# Mutating a nanobody against a darcynin family protein

A surface that mixes opposite charges with nonpolar patches asks a binder to pair charges and bury hydrocarbon within one small footprint. The site on this target, a darcynin family protein from Burkholderiales, is such a surface, with acidic and basic side chains beside hydrophobic strand residues. The binder is a 118-residue nanobody. All structures and binding outcomes here come from prediction, not from experiment.

Target sequence: MHRDNVNRLQRPAAPVPPPRPYTVFMLLQAQPDWQALPREQREALCDDALMQVYNRFAAVRLRWHDASAFHGRCTDVLVWETTDLPEYHEAVATLRRHAFLDRQHFALLDVITTIPDGWREYAWETGMGDLSAVPQPA

Starting nanobody: QVKLEESGGGLVQAGGSLRLSCAASGSISDTYTIGWFRQAPGKEREFVADITLEYDSTYYADSVKGRFTIYRDNYKNTVYLQMNSLKPEDTAVYYCNADNLDTFNDYWGQGTQVTVSS

A model of the two together, with the target as the first chain:
Amino acid sequence: MHRDNVNRLQRPAAPVPPPRPYTVFMLLQAQPDWQALPREQREALCDDALMQVYNRFAAVRLRWHDASAFHGRCTDVLVWETTDLPEYHEAVATLRRHAFLDRQHFALLDVITTIPDGWREYAWETGMGDLSAVPQPA
Amino acid sequence: QVKLEESGGGLVQAGGSLRLSCAASGSISDTYTIGWFRQAPGKEREFVADITLEYDSTYYADSVKGRFTIYRDNYKNTVYLQMNSLKPEDTAVYYCNADNLDTFNDYWGQGTQVTVSS
Repeated sequence: MHRDNVNRLQRPAAPVPPPRPYTVFMLLQAQPDWQALPREQREALCDDALMQVYNRFAAVRLRWHDASAFHGRCTDVLVWETTDLPEYHEAVATLRRHAFLDRQHFALLDVITTIPDGWREYAWETGMGDLSAVPQPA
Repeated sequence: QVKLEESGGGLVQAGGSLRLSCAASGSISDTYTIGWFRQAPGKEREFVADITLEYDSTYYADSVKGRFTIYRDNYKNTVYLQMNSLKPEDTAVYYCNADNLDTFNDYWGQGTQVTVSS
């Protein structure tokens, strides 16, 4: 924050575009070593990992989703929301150093980086008409 | 499809210095973190330090902060660990690790021994 002295100068107010949001879907398969842990130990590892991310990375949010009842191989989906992909990568590195995301507990099936409502942003940029006419989710 | 070759280990007296090198070859991209873990006999492998290739962001285990410095060569995929003020408890086999943050494909070197005599 203090590395960019030009950004410290006061300037007349101008519209600031909102930061570009990203949603990253990290699809995991729980391994036998994870499933063999007592529930209390699994909860403690998850709580510690989430706490480390939240304490260090203000631009990153993480939500843990259980997919095991709905998918044949994917047991868990970590949903990351961030406006700062570098900070997201540092948060992932933090979890990789932590026993939680070590290879013995979870296998990574896929990581899908997305832009929320990306179809809507394209329509604005291409001039495809009034976005207010696009159906809204219920 | 990433190969890691460590060098620079050896025997040194307490208070001395060593520099480890990890030369990475193969399909390395900016999404990797390259760094070091160490393992002493009878102990679990522990994190030492790493650097992200995209942003050159560094991170250190508390036990080595202020004594160890990790950095890389811009023209080669070589990562260095400068180890200063070495202590007997730093004695371990040091392993280079390259970890892809987008795929979790990771690769390990064969290790280099660091021995710090009192």

Numbering is sequential along each chain and follows no antibody scheme. In the starting model, the binder's CDR2 lies against target helix residues P86, E90 and R97. Its CDR3 meets target H89, V92, A93 and R96, and reaches the strands at M26 and L108. Every mutation is in the binder. Each round is compared with the parent, the best design so far, and mutations are carried forward only when the variant outranks it.

## Round 1

T103→V scores far below the parent. This CDR3 residue only grazes target L108, whether threonine or valine. Elsewhere, binder S57 loses its hydrogen bond to target E90 and binder R45 approaches the like-charged target R103, although binder D106 gains a salt bridge to target R96. The contacts at position 103 itself do not explain the drop.

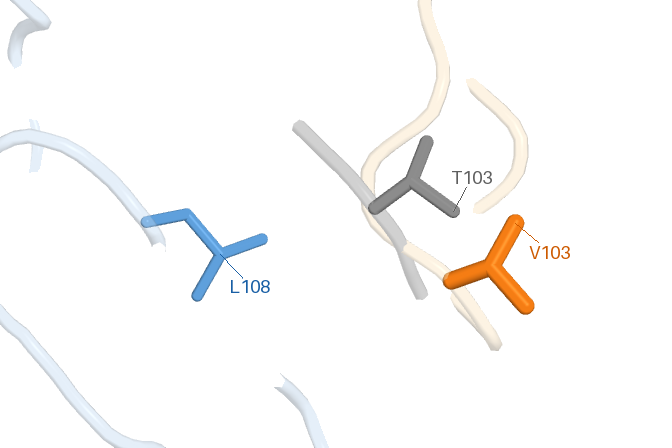
T103→V beside target L108, with the old side chain gray, the new one orange and target residues blue. These views use one predicted model apiece and draw its polar contacts as dashes; the text follows the consensus of the predictions, so the two can differ.

## Round 2

With D50→E + Y55→M + L101→N, predicted binding is weaker. In CDR2, E50 keeps the salt bridge to target R97, and M55 packs on target P86 as tyrosine did, adding E90. In CDR3, N101 occupies the leucine's place against target H89, V92 and A93. A polar amide may suit that largely nonpolar patch poorly, but the three mutations are not separated.

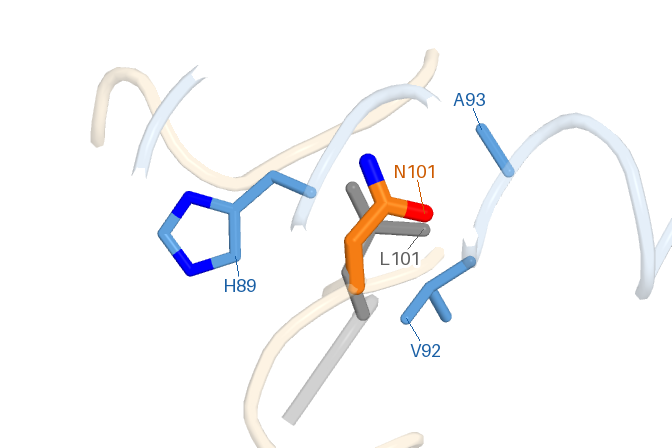
L101→N with target H89, V92 and A93.

## Round 3

T33→A + E54→A ranks higher and becomes the parent. Position 33, in CDR1, gives up a marginal contact with target A93. In CDR2, a glutamate that only brushed target H89 becomes an alanine packed on target P86. Binder T52 now packs on target E90, and hydrogen bonds form from binder Y55 to target D84 and from binder N97 to target R103. Trimming the side chains may let the loops settle closer, though neither mutation can be credited alone.

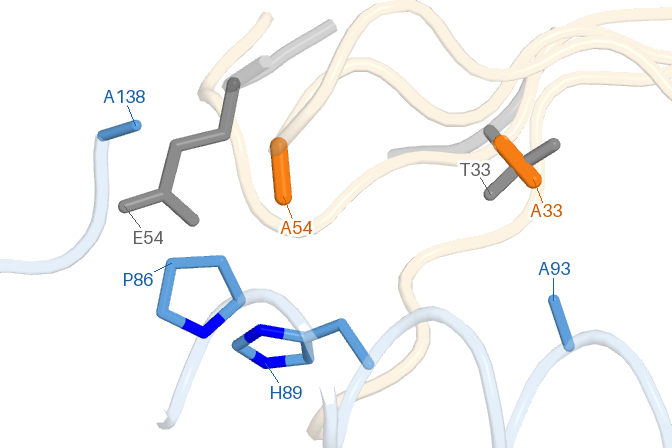
E54→A and T33→A with target P86, H89 and A93.

## Round 4

Y59→D is predicted to be deleterious. The CDR2 tyrosine packed on target R56 and R97, and the aspartate forms salt bridges with both. However, binder N97 and D99 lose their polar links to target R103. The new charge pairs, probably exposed to water, appear not to repay the loss of the ring and of those links.

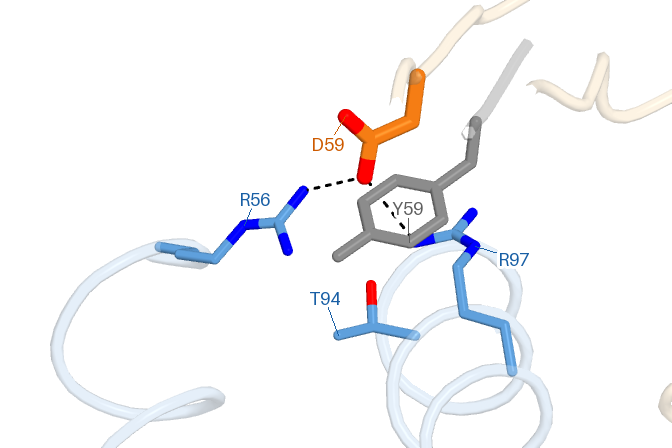
Y59→D with target R56 and R97.

## Round 5

Predicted binding is much weaker for T52→Y. The CDR2 threonine both packed on target E90 and hydrogen-bonded to it. Tyrosine packs on target H89 and E90 without that bond, and the link from binder N97 to target R103 also disappears. The ring is plausibly too bulky for a position so close to the helix.

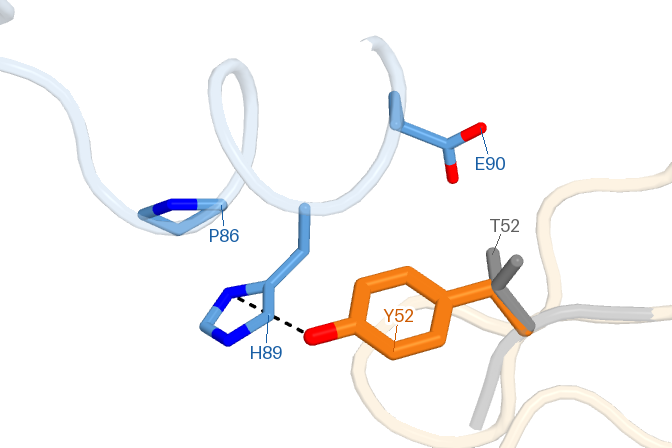
T52→Y with target P86, H89 and E90, the old binder superposed on the new pose.

## Round 6

D30→S + T52→V + F104→W is superior by the score, and all three are carried forward. Position 30 has no stable target contact before or after. V52 packs on target E90 but cannot hydrogen-bond to it. In CDR3, W104 retains the phenylalanine's contacts with target M26, R96, L101 and L108, and exchanges V92 for the strand residues L28 and F106. Fuller coverage of this hydrophobic patch by the indole is a likely contributor, though it is not tested alone.

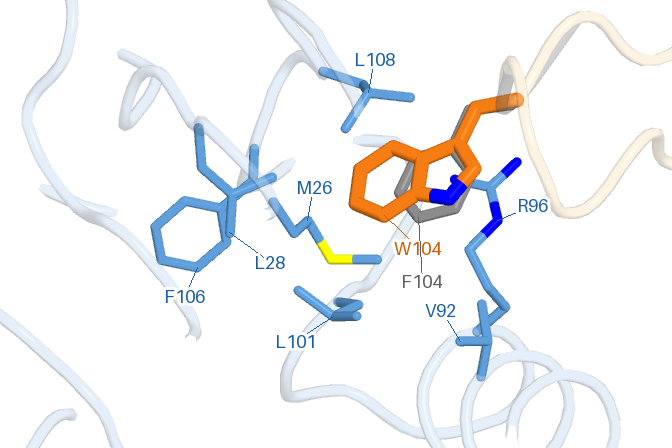
F104→W with target M26, L28, V92, R96, L101, F106 and L108.

## Round 7

The variant Y55→L + D99→Q ranks far lower. Leucine still packs on target P86 and E90 but loses the tyrosine's packing and hydrogen bond at target D84. In CDR3, D99 formed salt bridges with target R96 and R103, whereas neutral glutamine only packs on and hydrogen-bonds to R96. Both mutations remove a partner for a target charge, and either could account for the decline.

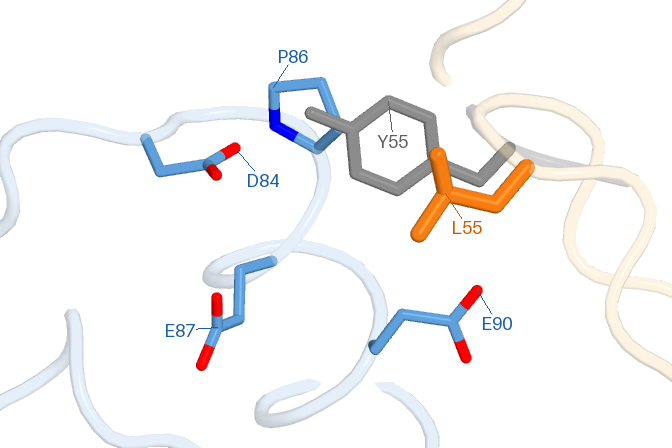
Y55→L with target D84, P86 and E90.

## Round 8

A54→R + S57→Y + D99→Q is far inferior by the score. No reliable pose is obtained, so the new contacts are unknown. In the parent, A54 rests on target P86, S57 hydrogen-bonds to target E90, and D99 pairs with target R96 and R103. Crowding in CDR2 and the loss of the CDR3 charge are both possible causes.

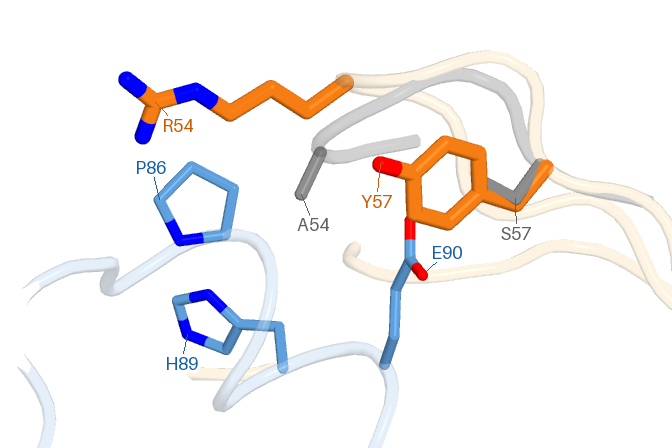
S57→Y and A54→R with target P86, H89 and E90, the variant superposed on the parent's pose.

## Round 9

A54→L + S57→A scores well below the parent. Leucine leaves target P86 and only skims H89, while A57 lacks the hydroxyl that bonded to target E90. Binder Y55 also loses target D84, and binder N97 loses its bond to target R103. Extra bulk at 54, a missing donor at 57, or both may unseat CDR2.

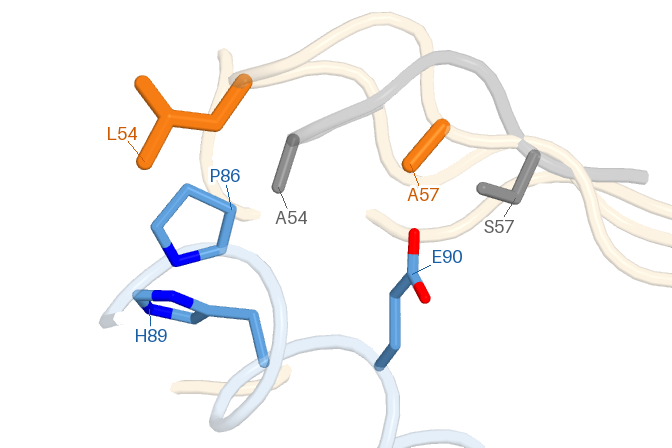
A54→L and S57→A with target P86, H89 and E90.

## Round 10

For Y59→P + D106→S, predicted binding is much weaker. Proline keeps the packing on target R97 but not the hydrogen bond that Y59 makes to target E90 in this parent, and it may strain the backbone. In CDR3, S106 gives up the salt bridge to target R103 and finds no lasting contact. The links from binder Y55 to target D84 and binder N97 to target R103 also break.

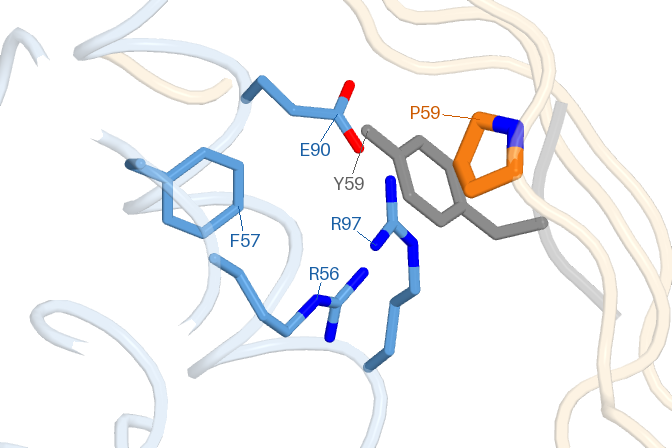
Y59→P with target R56, E90 and R97.

## Round 11

T31→S + V52→T + A54→S ranks lower. Position 31, in CDR1, stays at the fringe of target H89. T52 packs on target H89 as well as E90, and S54 keeps the packing on target P86 while adding a hydrogen bond to its backbone. Binder N97 loses its bond to target R103, but the local contacts look no poorer and offer no clear explanation.

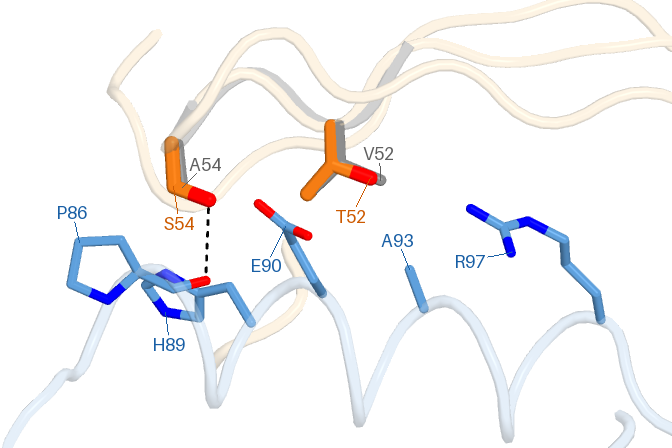
V52→T and A54→S with target P86, H89 and E90.

## Round 12

L101→F + W104→M is predicted to be strongly deleterious. The complex cannot be modelled with confidence. In the parent, binder L101 sits on target H89, V92 and A93, and W104 covers the adjoining hydrophobic patch. Enlarging the first while shrinking the second may spoil the fit of CDR3, even though both remain nonpolar.

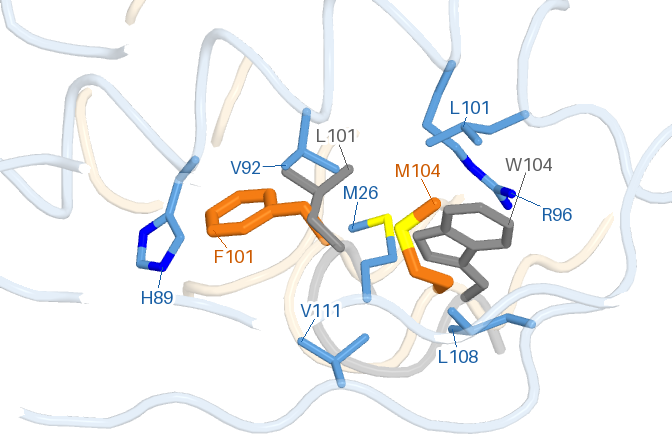
W104→M and L101→F with target M26, H89, V92, R96 and L108.

## Round 13

V52→T + A54→E + W104→F, which restores three starting residues, scores far below the parent. T52 regains its hydrogen bond to target E90, and E54 packs on target P86 and H89 and bonds to H89. F104 recovers target V92 but loses L28, L101 and F106, and binder Y55 stops packing on target D84. The added hydrogen bonds apparently do not offset the lost packing.

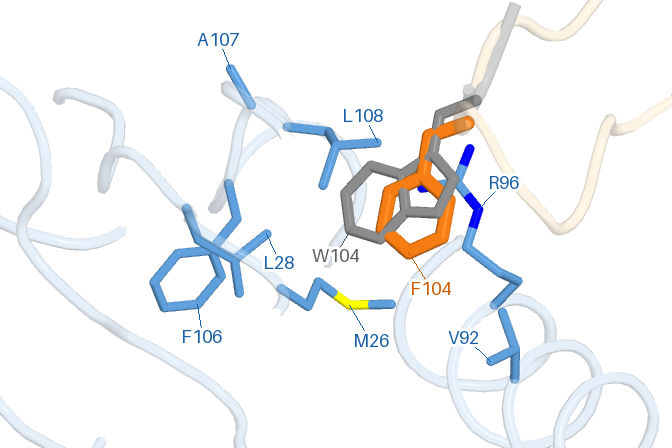
W104→F with target M26, L28, V92, R96, F106 and L108.

## Round 14

S57→H is predicted to be neutral, and the parent is retained. Histidine preserves the serine's hydrogen bond to target E90 and also packs against that residue. This CDR2 position seems to tolerate a somewhat larger side chain when the bond survives.

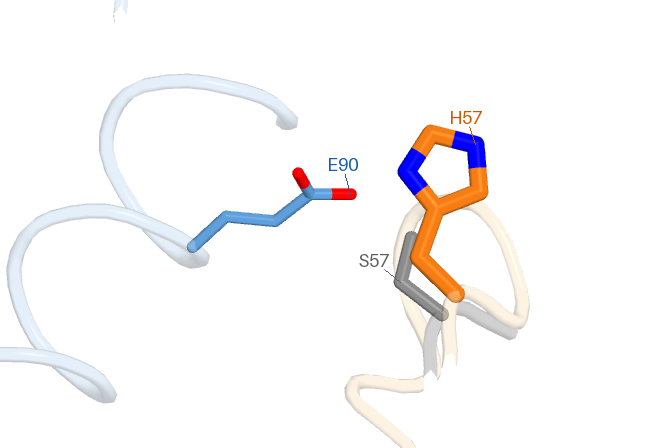
S57→H with target E90.

## Round 15

With A54→E + D102→L, the design ranks far lower. In CDR3, D102 hydrogen-bonded to target H89, whereas leucine only brushes target H89, L108 and V111. E54 leaves target P86 and, along with binder Y55, bonds to H89 instead. Binder Y55 loses target D84 and binder V52 loses target E90. The new bonds to the histidine thus seem to come at the expense of the original CDR2 fit.

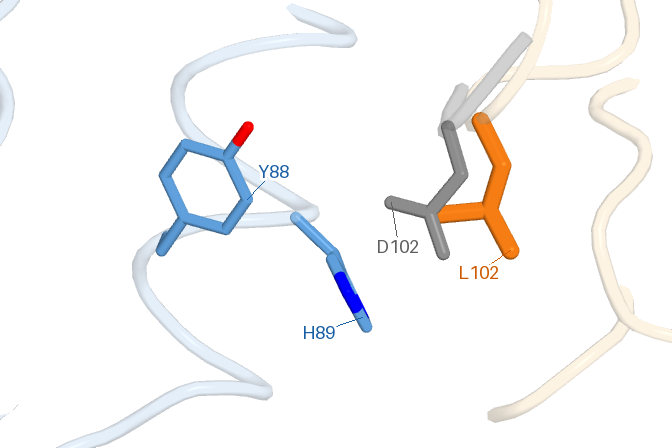
D102→L with target Y88 and H89.

## Round 16

D50→E + Y55→N + W104→I is markedly inferior by the score. E50 still pairs with target R97, while N55 trades the hydrogen bond to target D84 for one to E90. I104 gains a backbone hydrogen bond to target R103 but loses target L28, L101 and F106. The pose shifts, and binder N97 and D99 lose their links to target R103. Isoleucine may be too small for the patch, although its share of the decline is not isolated.

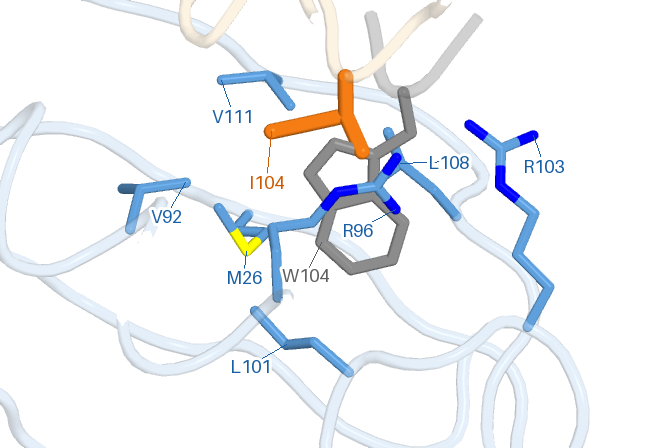
W104→I with target M26, R96, L101, R103 and L108.

## Round 17

Y55→R gives stronger predicted binding and is kept. Tyrosine hydrogen-bonded to target D84 and packed on D84, P86 and E90. Arginine forms a salt bridge with that loop aspartate while still packing on P86. Binder V52 gains packing on target H89, and binder S57 on target E90. Because the mutation is made alone, the gain belongs to it, probably through a positive charge that complements this acidic edge of the site.

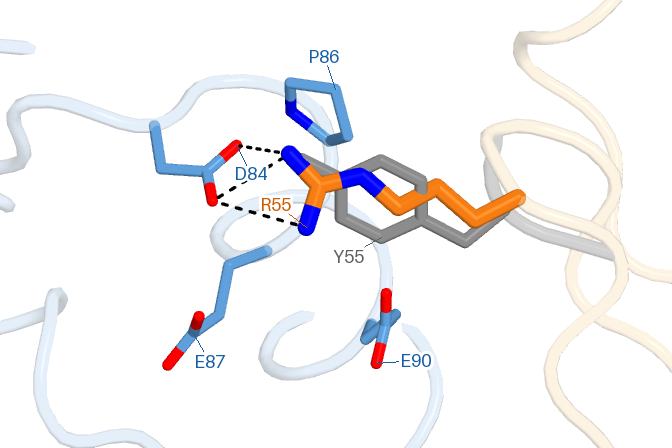
Y55→R with target D84, P86, E87 and E90.

## The final design and what the target favors

The best design is that of round 17, carrying D30→S + T33→A + T52→V + E54→A + Y55→R + F104→W. It ranks far above the starting nanobody, and its interface is predicted with confidence.

Final nanobody: QVKLEESGGGLVQAGGSLRLSCAASGSISSTYAIGWFRQAPGKEREFVADIVLARDSTYYADSVKGRFTIYRDNYKNTVYLQMNSLKPEDTAVYYCNADNLDTWNDYWGQGTQVTVSS

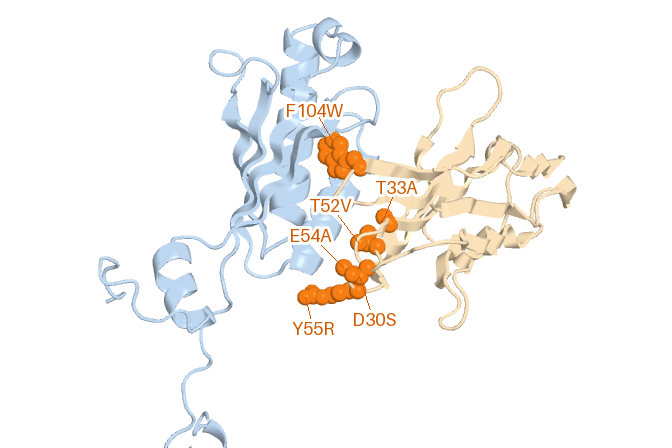
The final complex, with the target pale blue, the binder pale orange and side chains that differ from the start as orange spheres.

In CDR3, the predictions favor tryptophan at binder position 104, spread over target M26, L28, R96, L101, F106 and L108, with leucine at binder position 101 on target H89, V92 and A93. They also favor keeping the binder's aspartates: D99 for target R96 and R103, D106 for target R103, and D102 for target H89. These preferences all rest on combined mutations, so their individual weights are uncertain.

In CDR2, the predictions favor arginine at 55 opposite target D84, and compact side chains, valine at 52 and alanine at 54, against the helix. Serine or histidine at 57 supplies a hydrogen bond to target E90. Tyrosine at 59 spans target E90 and R97, and binder D50 and framework F47 also engage that arginine.

The changes to avoid are a bulky ring at binder position 52, loss of the ring at 59, and valine in place of threonine at 103. On the less direct evidence of combined mutations, so are larger residues at 54, smaller ones at 104 and removal of the CDR3 charges. An added salt bridge or hydrogen bond does not by itself strengthen predicted binding, and the favored designs pair the target's charges while keeping the surrounding packing.